# Mutating a minibinder against the fluoride channel FluC

The target is FluC from Gammaproteobacteria, a membrane channel that lets toxic fluoride ions leave the cell. The site is almost entirely helical, with nonpolar side chains interspersed with serines, threonines, glycines and a few charged residues.

Target sequence: MSHLVTLAVALGSMLGTLLRYSIDLGLASALPAFLPWGTLGVNVVGSLLIGWLASAHFPAGHWMNRVAWRQFLVTGFCGGFTTFSLFSLQTFTLIEDGHWVRAGSNTALTLGLMMGAVTAGYLVAQRRNKKQQGI

The starting minibinder has 81 residues and meets the site with two helices: RRRHRRRIRRLFLIGLHYDLYQQEYLLKSIDYAYKLFIEANPDGDDEYTQYIASIFKLAYSIIQEDPIQTPKLIERLEALD

A model of the two together, with the target as the first chain:
Amino acid sequence: MSHLVTLAVALGSMLGTLLRYSIDLGLASALPAFLPWGTLGVNVVGSLLIGWLASAHFPAGHWMNRVAWRQFLVTGFCGGFTTFSLFSLQTFTLIEDGHWVRAGSNTALTLGLMMGAVTAGYLVAQRRNKKQQGI
Amino acid sequence: RRRHRRRIRRLFLIGLHYDLYQQEYLLKSIDYAYKLFIEANPDGDDEYTQYIASIFKLAYSIIQEDPIQTPKLIERLEALD
Repeated sequence: MSHLVTLAVALGSMLGTLLRYSIDLGLASALPAFLPWGTLGVNVVGSLLIGWLASAHFPAGHWMNRVAWRQFLVTGFCGGFTTFSLFSLQTFTLIEDGHWVRAGSNTALTLGLMMGAVTAGYLVAQRRNKKQQGI
Repeated sequence: RRRHRRRIRRLFLIGLHYDLYQQEYLLKSIDYAYKLFIEANPDGDDEYTQYIASIFKLAYSIIQEDPIQTPKLIERLEALD
């Protein structure tokens, strides 16, 4: 892996991770404790961004086509911003405590909203791509 | 139904293993960037340098917690089988 790409991933992941942590702290005291809303929110928003980035096209030479920049955004930022392991831990903790309705709700909402968000991001990028084709 | 549960468990375990691999990649990248920062600031006694070093350590610590918890989750899932 090139030195530039490694630095891009490092900086992106630091930004994404610190932002995720800040959102978790802020929402933990602001919302009802029924679900881990912080983790759900960052995973949904991250999925939207991943979907958009996976589909969006840019003209040759555009800065968004640079490998380091895309590694910063996708691998770094989205990688640090989203978390499957924390979602899994929170779901299993709810099951172990006997909260099956909360665990089922967390799982269904997380997976459903993430799949919807990645699809929406993908479709928005496709519409943008078609406009850029000059029709 | 028992085959269906095995498929769901297997898919969940694949996701956890991928997430663990991804977290380790991020940690290695951050460690690389931190070492470059320290090497570029050999007289790193000043408040600015210590502040930046602390940001690296904080991000590293937050990500590292997920790799510790992910192996524990995999162990729990395997025990349920």

Nothing here is measured, and all structures and outcomes are computed predictions. Each round applies one or more binder mutations to the working design, meaning the best design so far, and is judged against it.

1. If we make Q23N, I55P and F56Y, do we lose affinity? Yes, predicted affinity falls. Binder Q23 hydrogen-bonds to target S85, which the shorter asparagine hardly reaches. Position 55 only grazes target M14 and L18 before and after, though proline may strain the second helix, and position 56 stays against target M14. The loss cannot be assigned to any one mutation.

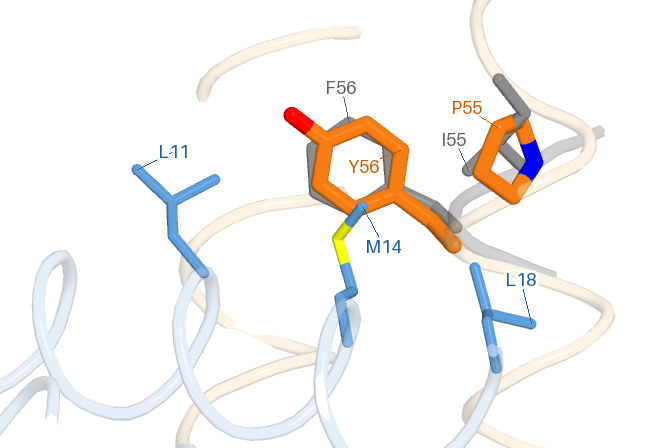
F56Y and I55P near target L11, M14 and L18, with old side chains in gray, new ones in orange and target residues in blue. These views use one predicted model apiece and draw its polar contacts as dashes; some don't hold up in repeat predictions, and the text doesn't count them.

2. What effect does I62Y have on affinity for the target? Predicted affinity decreases. On the binder's second helix, I62 rests against target T17 and Y21, whereas tyrosine keeps only Y21. A compact, branched side chain probably fits between these residues better than a long, flat ring.

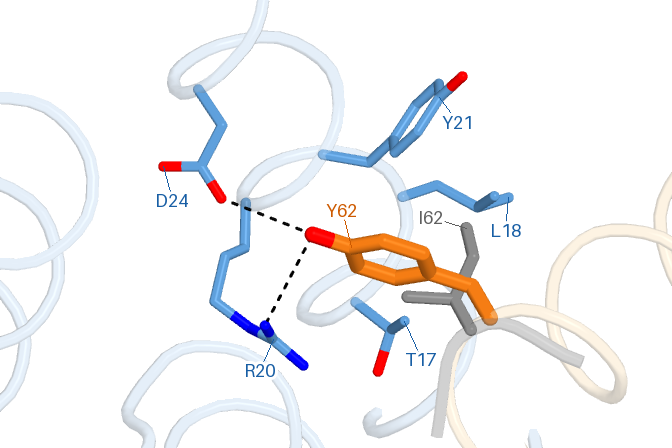
I62Y with target T17, L18, R20, Y21 and D24.

3. Does combining Y25Q, I55L and A59P tend to improve or spoil binding? It is predicted to spoil it. The ring of binder Y25 lies against target M1, V9 and T75, while glutamine finds no lasting partner. Position 55 remains peripheral. Proline at 59 adds target T17 to alanine's contacts with M14 and L18, and binder T70 stops packing against target S85. Lost ring packing and a helix strained by proline are both plausible causes.

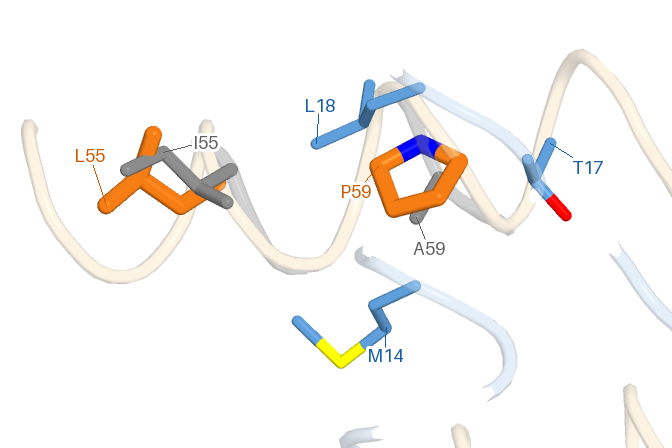
A59P and I55L beside target M14, T17 and L18.

4. Would D19N count as an affinity-maturing change? No, it erodes modelled affinity. On the binder's first helix, D19 touches target F84 and hydrogen-bonds to both the backbone and the side chain of target S85. Asparagine packs against both residues but loses the backbone bond, perhaps because a neutral amide is a poorer acceptor than a carboxylate. Binder T70 also loses its packing with S85, and new contacts from binder R5 and F12 to target W100 and T91 do not compensate.

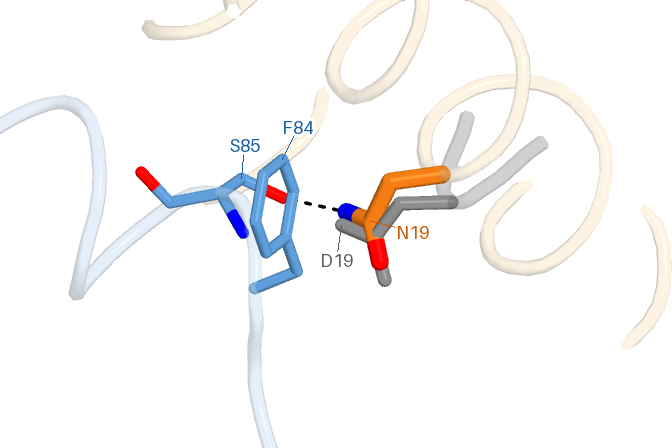
D19N with target F84 and S85.

5. If we make Y25T, F56V and I63T, does affinity drop? Yes, it is predicted to drop. In the working design, Y25 covers target M1, V9 and T75, F56 meets target M14, and I63 meets target T17. Each replacement offers less nonpolar surface, which may matter, but the mutant cannot be placed reliably on the target, so its contacts are unknown.

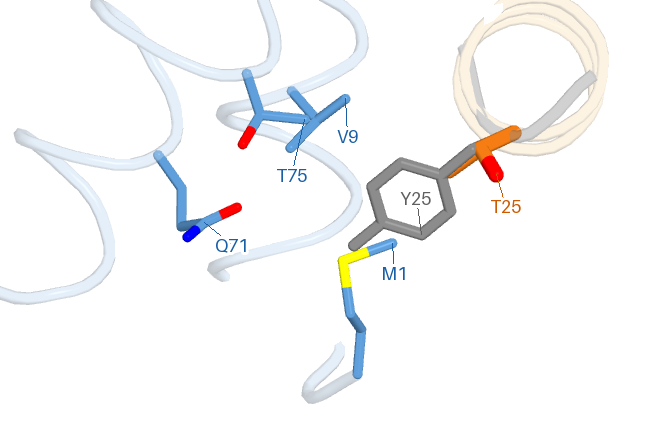
Y25T with target M1, V9, Q71 and T75.

6. How does A59Y affect the binder's affinity? Computed affinity decreases sharply. The methyl group of binder A59 sits against target M14 and L18, and no dependable arrangement of the complex emerges with tyrosine in its place. The helices probably approach too closely here to admit a large ring.

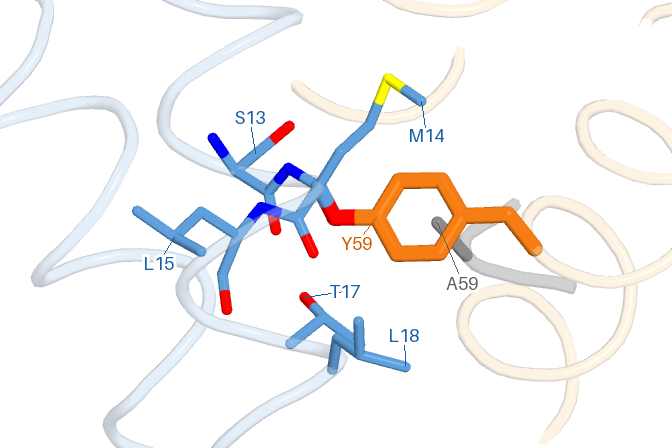
A59Y among target S13, M14, L15, T17 and L18.

7. Could you say whether L26H tends to improve or spoil binding? It improves predicted binding, and the mutant becomes the working design. On the first helix, histidine keeps leucine's packing against target S13 and G79 and adds a hydrogen bond to the backbone of target T75. A polar ring plausibly suits this glycine-rich patch, where backbone is accessible. Binder Q22 now packs against G79 and bonds to its backbone, and binder F12 reaches target F87, although binder Q69 leaves target L89.

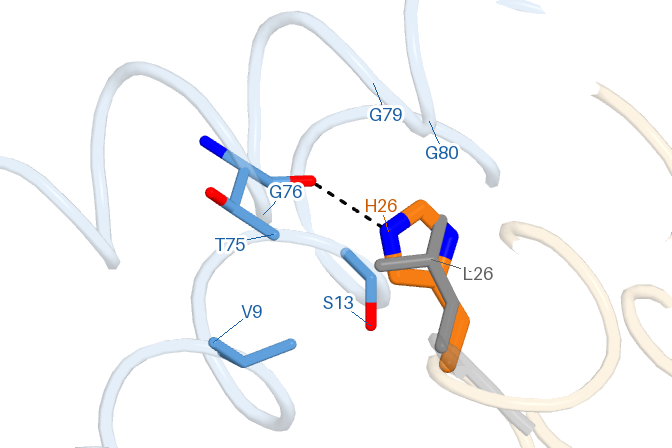
L26H with target V9, S13, T75, G76, G79 and G80.

8. Would L73S be considered affinity-maturing? No, it severely erodes predicted affinity. On the binder's second helix, L73 presses against target S88 and L89, while the small, polar serine only brushes them and S85. The missing hydrophobic bulk is the likely cause, and new contacts from binder L16 to target S88 and binder Q69 to target L89 do not make up for it.

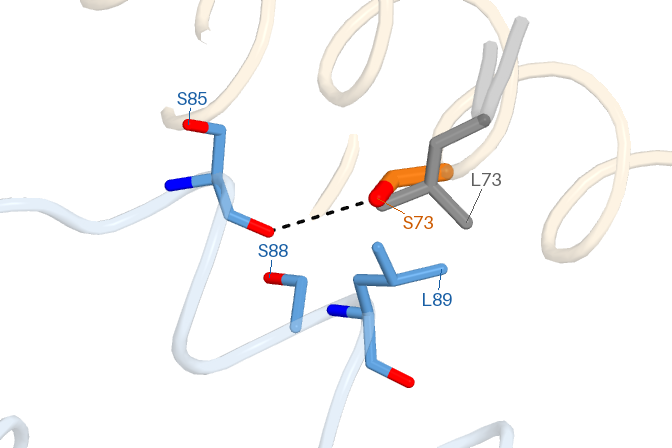
L73S beside target S85, S88 and L89.

9. If we make Y32L, A59L and I63L, do we lose affinity? Yes, modelled affinity falls steeply. Beforehand, binder Y32 hydrogen-bonds to target H3 and lies along H3, T6 and L7, while binder A59 and I63 together cover target M14, T17 and L18. The mutant's placement is too uncertain to read contacts from. Leucine cannot supply tyrosine's hydrogen bond and may crowd position 59, but neither effect is isolated.

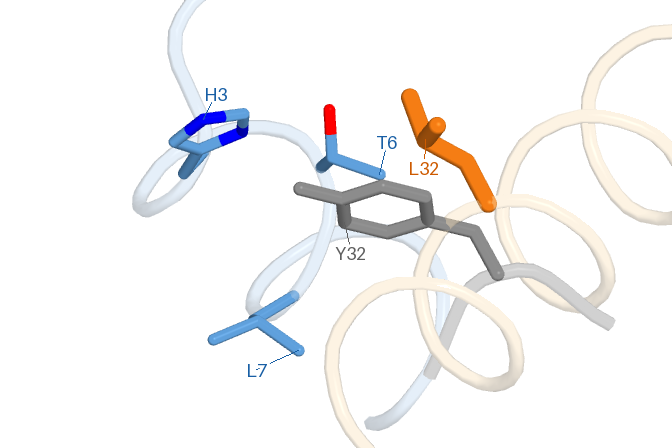
Y32L with target H3, T6 and L7.

10. What does G15Y do to affinity for the target? Predicted affinity decreases greatly. Binder G15, on the first helix, scarcely meets target F84, and tyrosine packs against it. Binder D19 also gains packing with target S85. However, binder F12 loses target F87, and binder Q22 loses both its packing and its hydrogen bond with target G79. The added bulk may shift the helix away from more useful contacts.

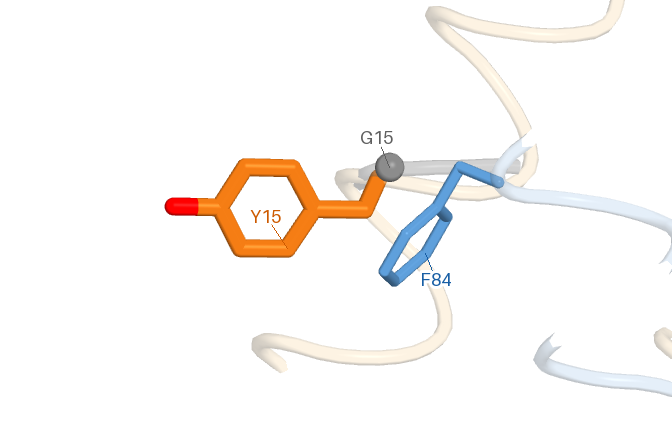
G15Y next to target F84.

11. Is I30L more likely to improve or spoil binding? It is expected to spoil it. On the binder's first helix, I30 touches target A10 and M14, while leucine in this model touches only M14. The side chains are the same size and similarly nonpolar, so the position of the branch probably matters to the fit, whether or not the lost contact is itself the cause.

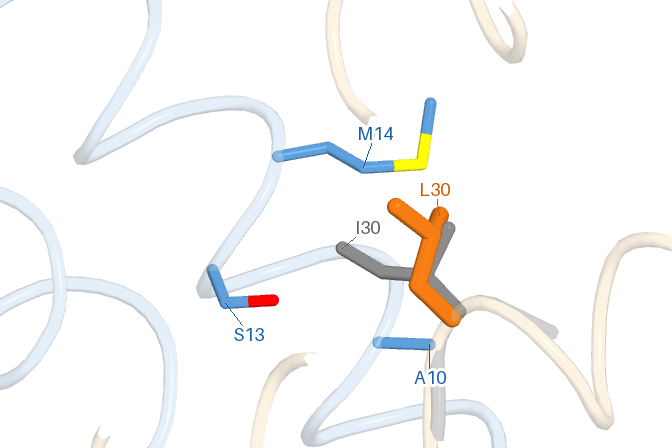
I30L with target A10, S13 and M14.

12. Would S29P qualify as an affinity-maturing mutation? No, it erodes computed affinity by a wide margin. Binder S29 nestles against target V9 and A10, and the proline variant has no trustworthy position on the target. Proline lacks the backbone NH needed for helical hydrogen bonding, so it may distort the first helix just where it meets the site.

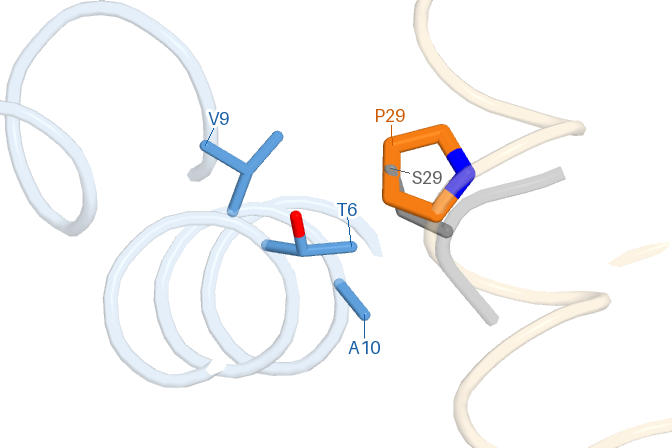
S29P near target T6, V9 and A10.

13. If we make K28D, P67F and K72D, do we lose affinity? No, we are predicted to gain it, and all three join L26H in the working design. None of these positions holds a lasting contact with the target before or after. Elsewhere, binder F12, L16 and D19 gain packing with target T107, S88 and S85, respectively, while binder T70 loses its hydrogen bond to S85 and binder L73 leaves S88. Direct contacts do not explain the gain. Altered charge or the removal of a proline may adjust how the helices sit, but no single mutation can be credited.

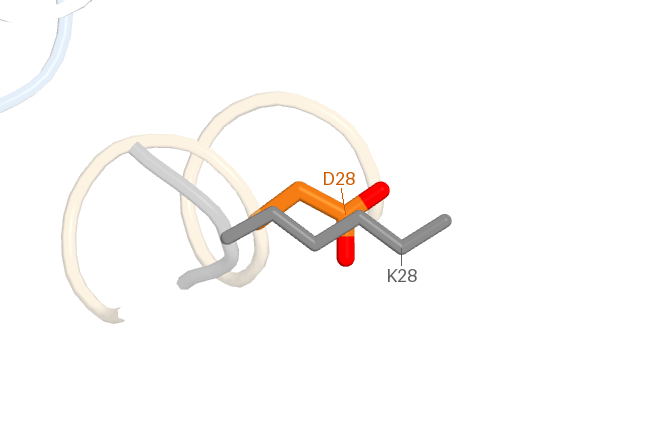
K28D, with no target residue near enough to be drawn.

14. What is the joint effect of F12K, I30L and L77Y on affinity? Predicted affinity decreases sharply. Binder F12 lies among target F84, F87, S88, F92 and T107. Lysine keeps F84 and F87 and hydrogen-bonds to T107, but gives up S88 and F92. Tyrosine at 77 retains target F92 and adds packing and a backbone hydrogen bond with S88, while binder R76 and L80 replace L73 against F92. A charge in this aromatic cluster is a plausible culprit, though I30L is already unfavorable alone. Here that leucine keeps both target A10 and M14.

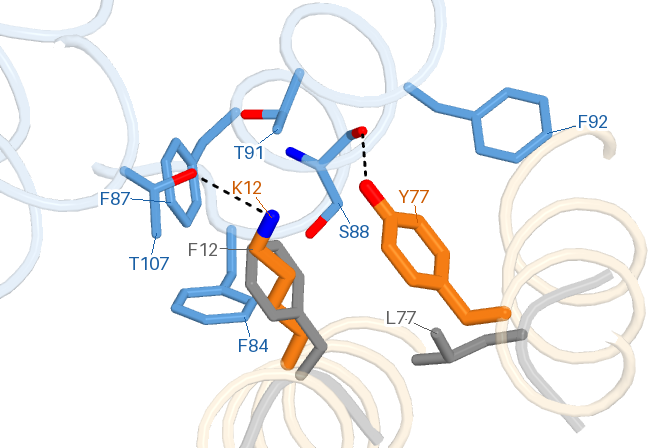
F12K and L77Y with target F84, F87, S88, T91, F92 and T107.

15. Does Y25M tend to improve or spoil binding? It seems to do neither in the prediction, so the working design keeps tyrosine. Methionine preserves packing with target M1 and T75 but not V9, and binder Q22 loses its hydrogen bond to the backbone of target G79. A long nonpolar side chain apparently does most of what the ring does here.

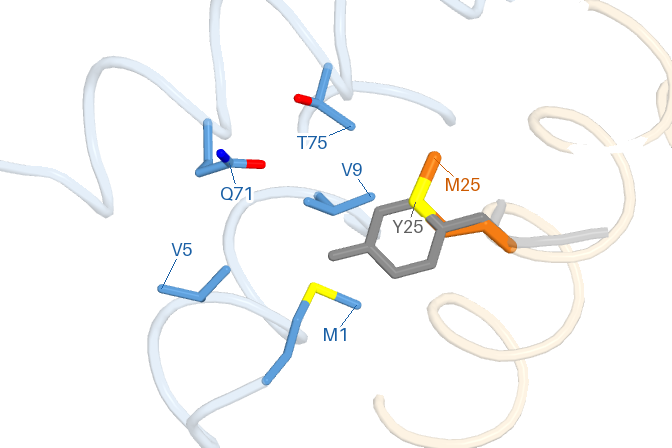
Y25M with target M1, V5, V9, Q71 and T75.

16. Would A33I, A59G and I63R together be considered affinity-maturing? No, they greatly erode modelled affinity. Binder A33 only skims target L7 and A10, while isoleucine packs against T6 and L7. Glycine at 59 surrenders alanine's packing with target M14 and L18. Arginine at 63 keeps target T17 but brings a positive charge close to target R20. Other contacts shift too, with binder F12 leaving target T107 and binder H26 reaching target G76. Charge repulsion and lost packing may both contribute.

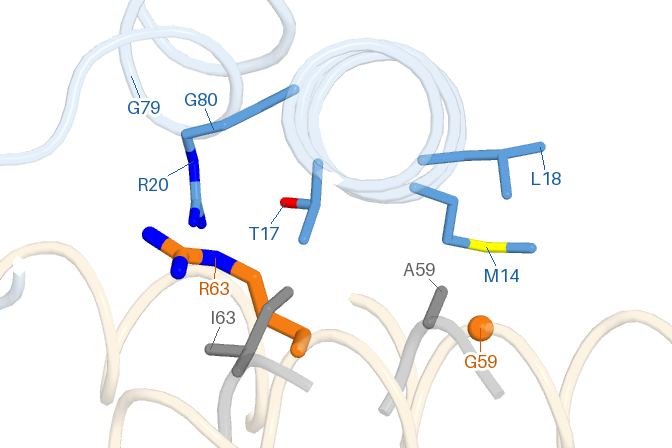
I63R and A59G with target M14, T17, L18, R20, G79 and G80.

17. If we make L77A, do we give up affinity? No, predicted affinity is about the same, and the mutation is not carried forward. Near the end of the second helix, alanine still touches target F92 as leucine does. Binder R76, Q69 and L73 gain packing with target F92, L89 and S85, respectively, while binder T70 leaves S85. These adjustments may offset the smaller side chain.

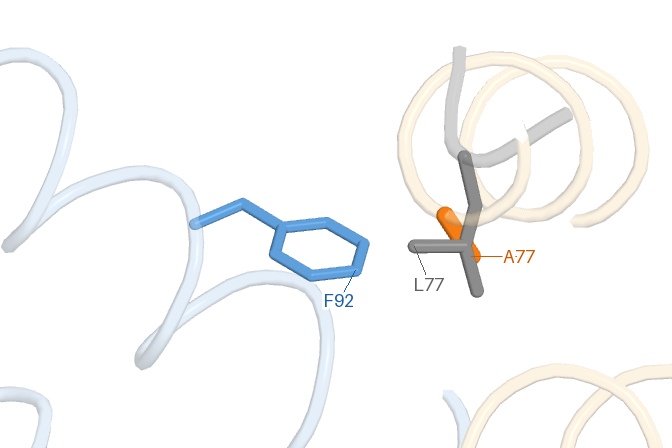
L77A beside target F92.

18. How does L58F affect affinity for the target? It has no discernible effect on predicted affinity, and the working design keeps leucine. On the binder's second helix, L58 rests on target L18, and phenylalanine extends to target Y21 as well. Meanwhile, binder F12 loses target F92, so the gain and the loss may cancel.

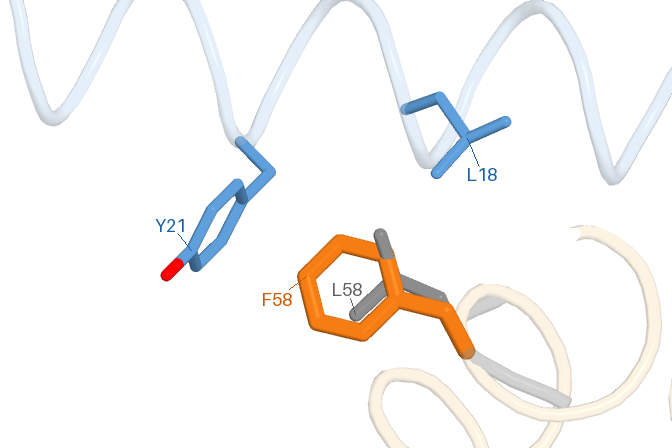
L58F with target L18 and Y21.

The best design overall is the one from round 13, which carries L26H, K28D, P67F and K72D. It is predicted to bind far better than the starting design, and its interface is modelled with confidence.

Final sequence: RRRHRRRIRRLFLIGLHYDLYQQEYHLDSIDYAYKLFIEANPDGDDEYTQYIASIFKLAYSIIQEDFIQTPDLIERLEALD

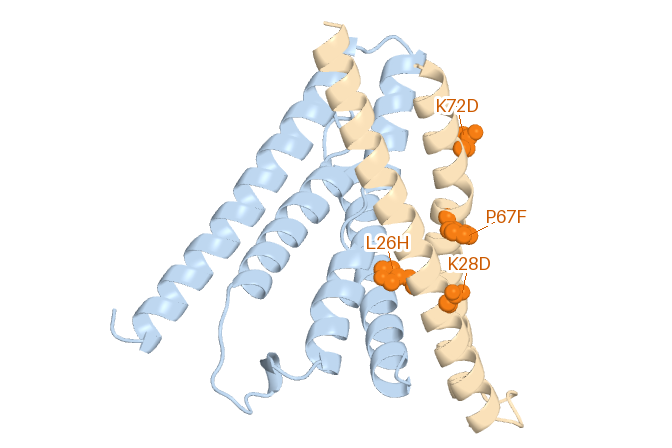
The final complex, with the target in pale blue, the binder in pale orange and the side chains that differ from the start as orange spheres.

On the binder's first helix, the predictions favor nonpolar packing combined with hydrogen bonds to the target's backbone. An aromatic F12 and an aliphatic L16 cover the region around target F84 and S88. Aspartate at 19 bonds to the backbone of target F84 and S85 and outperforms asparagine, with binder Q23 also bonding to S85. Histidine at 26, the only mutation to help on its own, reaches the backbone of target T75, while binder Q22 reaches that of target G79. Position 25 accepts tyrosine or methionine, position 30 prefers isoleucine to leucine, and binder Y32 lies against target H3, T6 and L7.

On the second helix, the favored design has a small alanine at 59 and branched isoleucines at 62 and 63, facing the target helix that runs through M14 and Y21. Leucine at 73 supplies hydrophobic bulk against target L89 and F92, and binder D66 and R76 form salt bridges with target R20 and E96. Positions 58 and 77 tolerate the nonpolar alternatives tried, and binder D28, F67 and D72 are favored as a set despite lacking direct contacts.

The predictions argue against tyrosine at binder positions 15, 59 and 62, serine at 73 and proline at 29. Less certainly, because the evidence comes from combined mutations, they also discourage other new prolines in the helices, a charge among the target's phenylalanines, and a positive side chain beside target R20.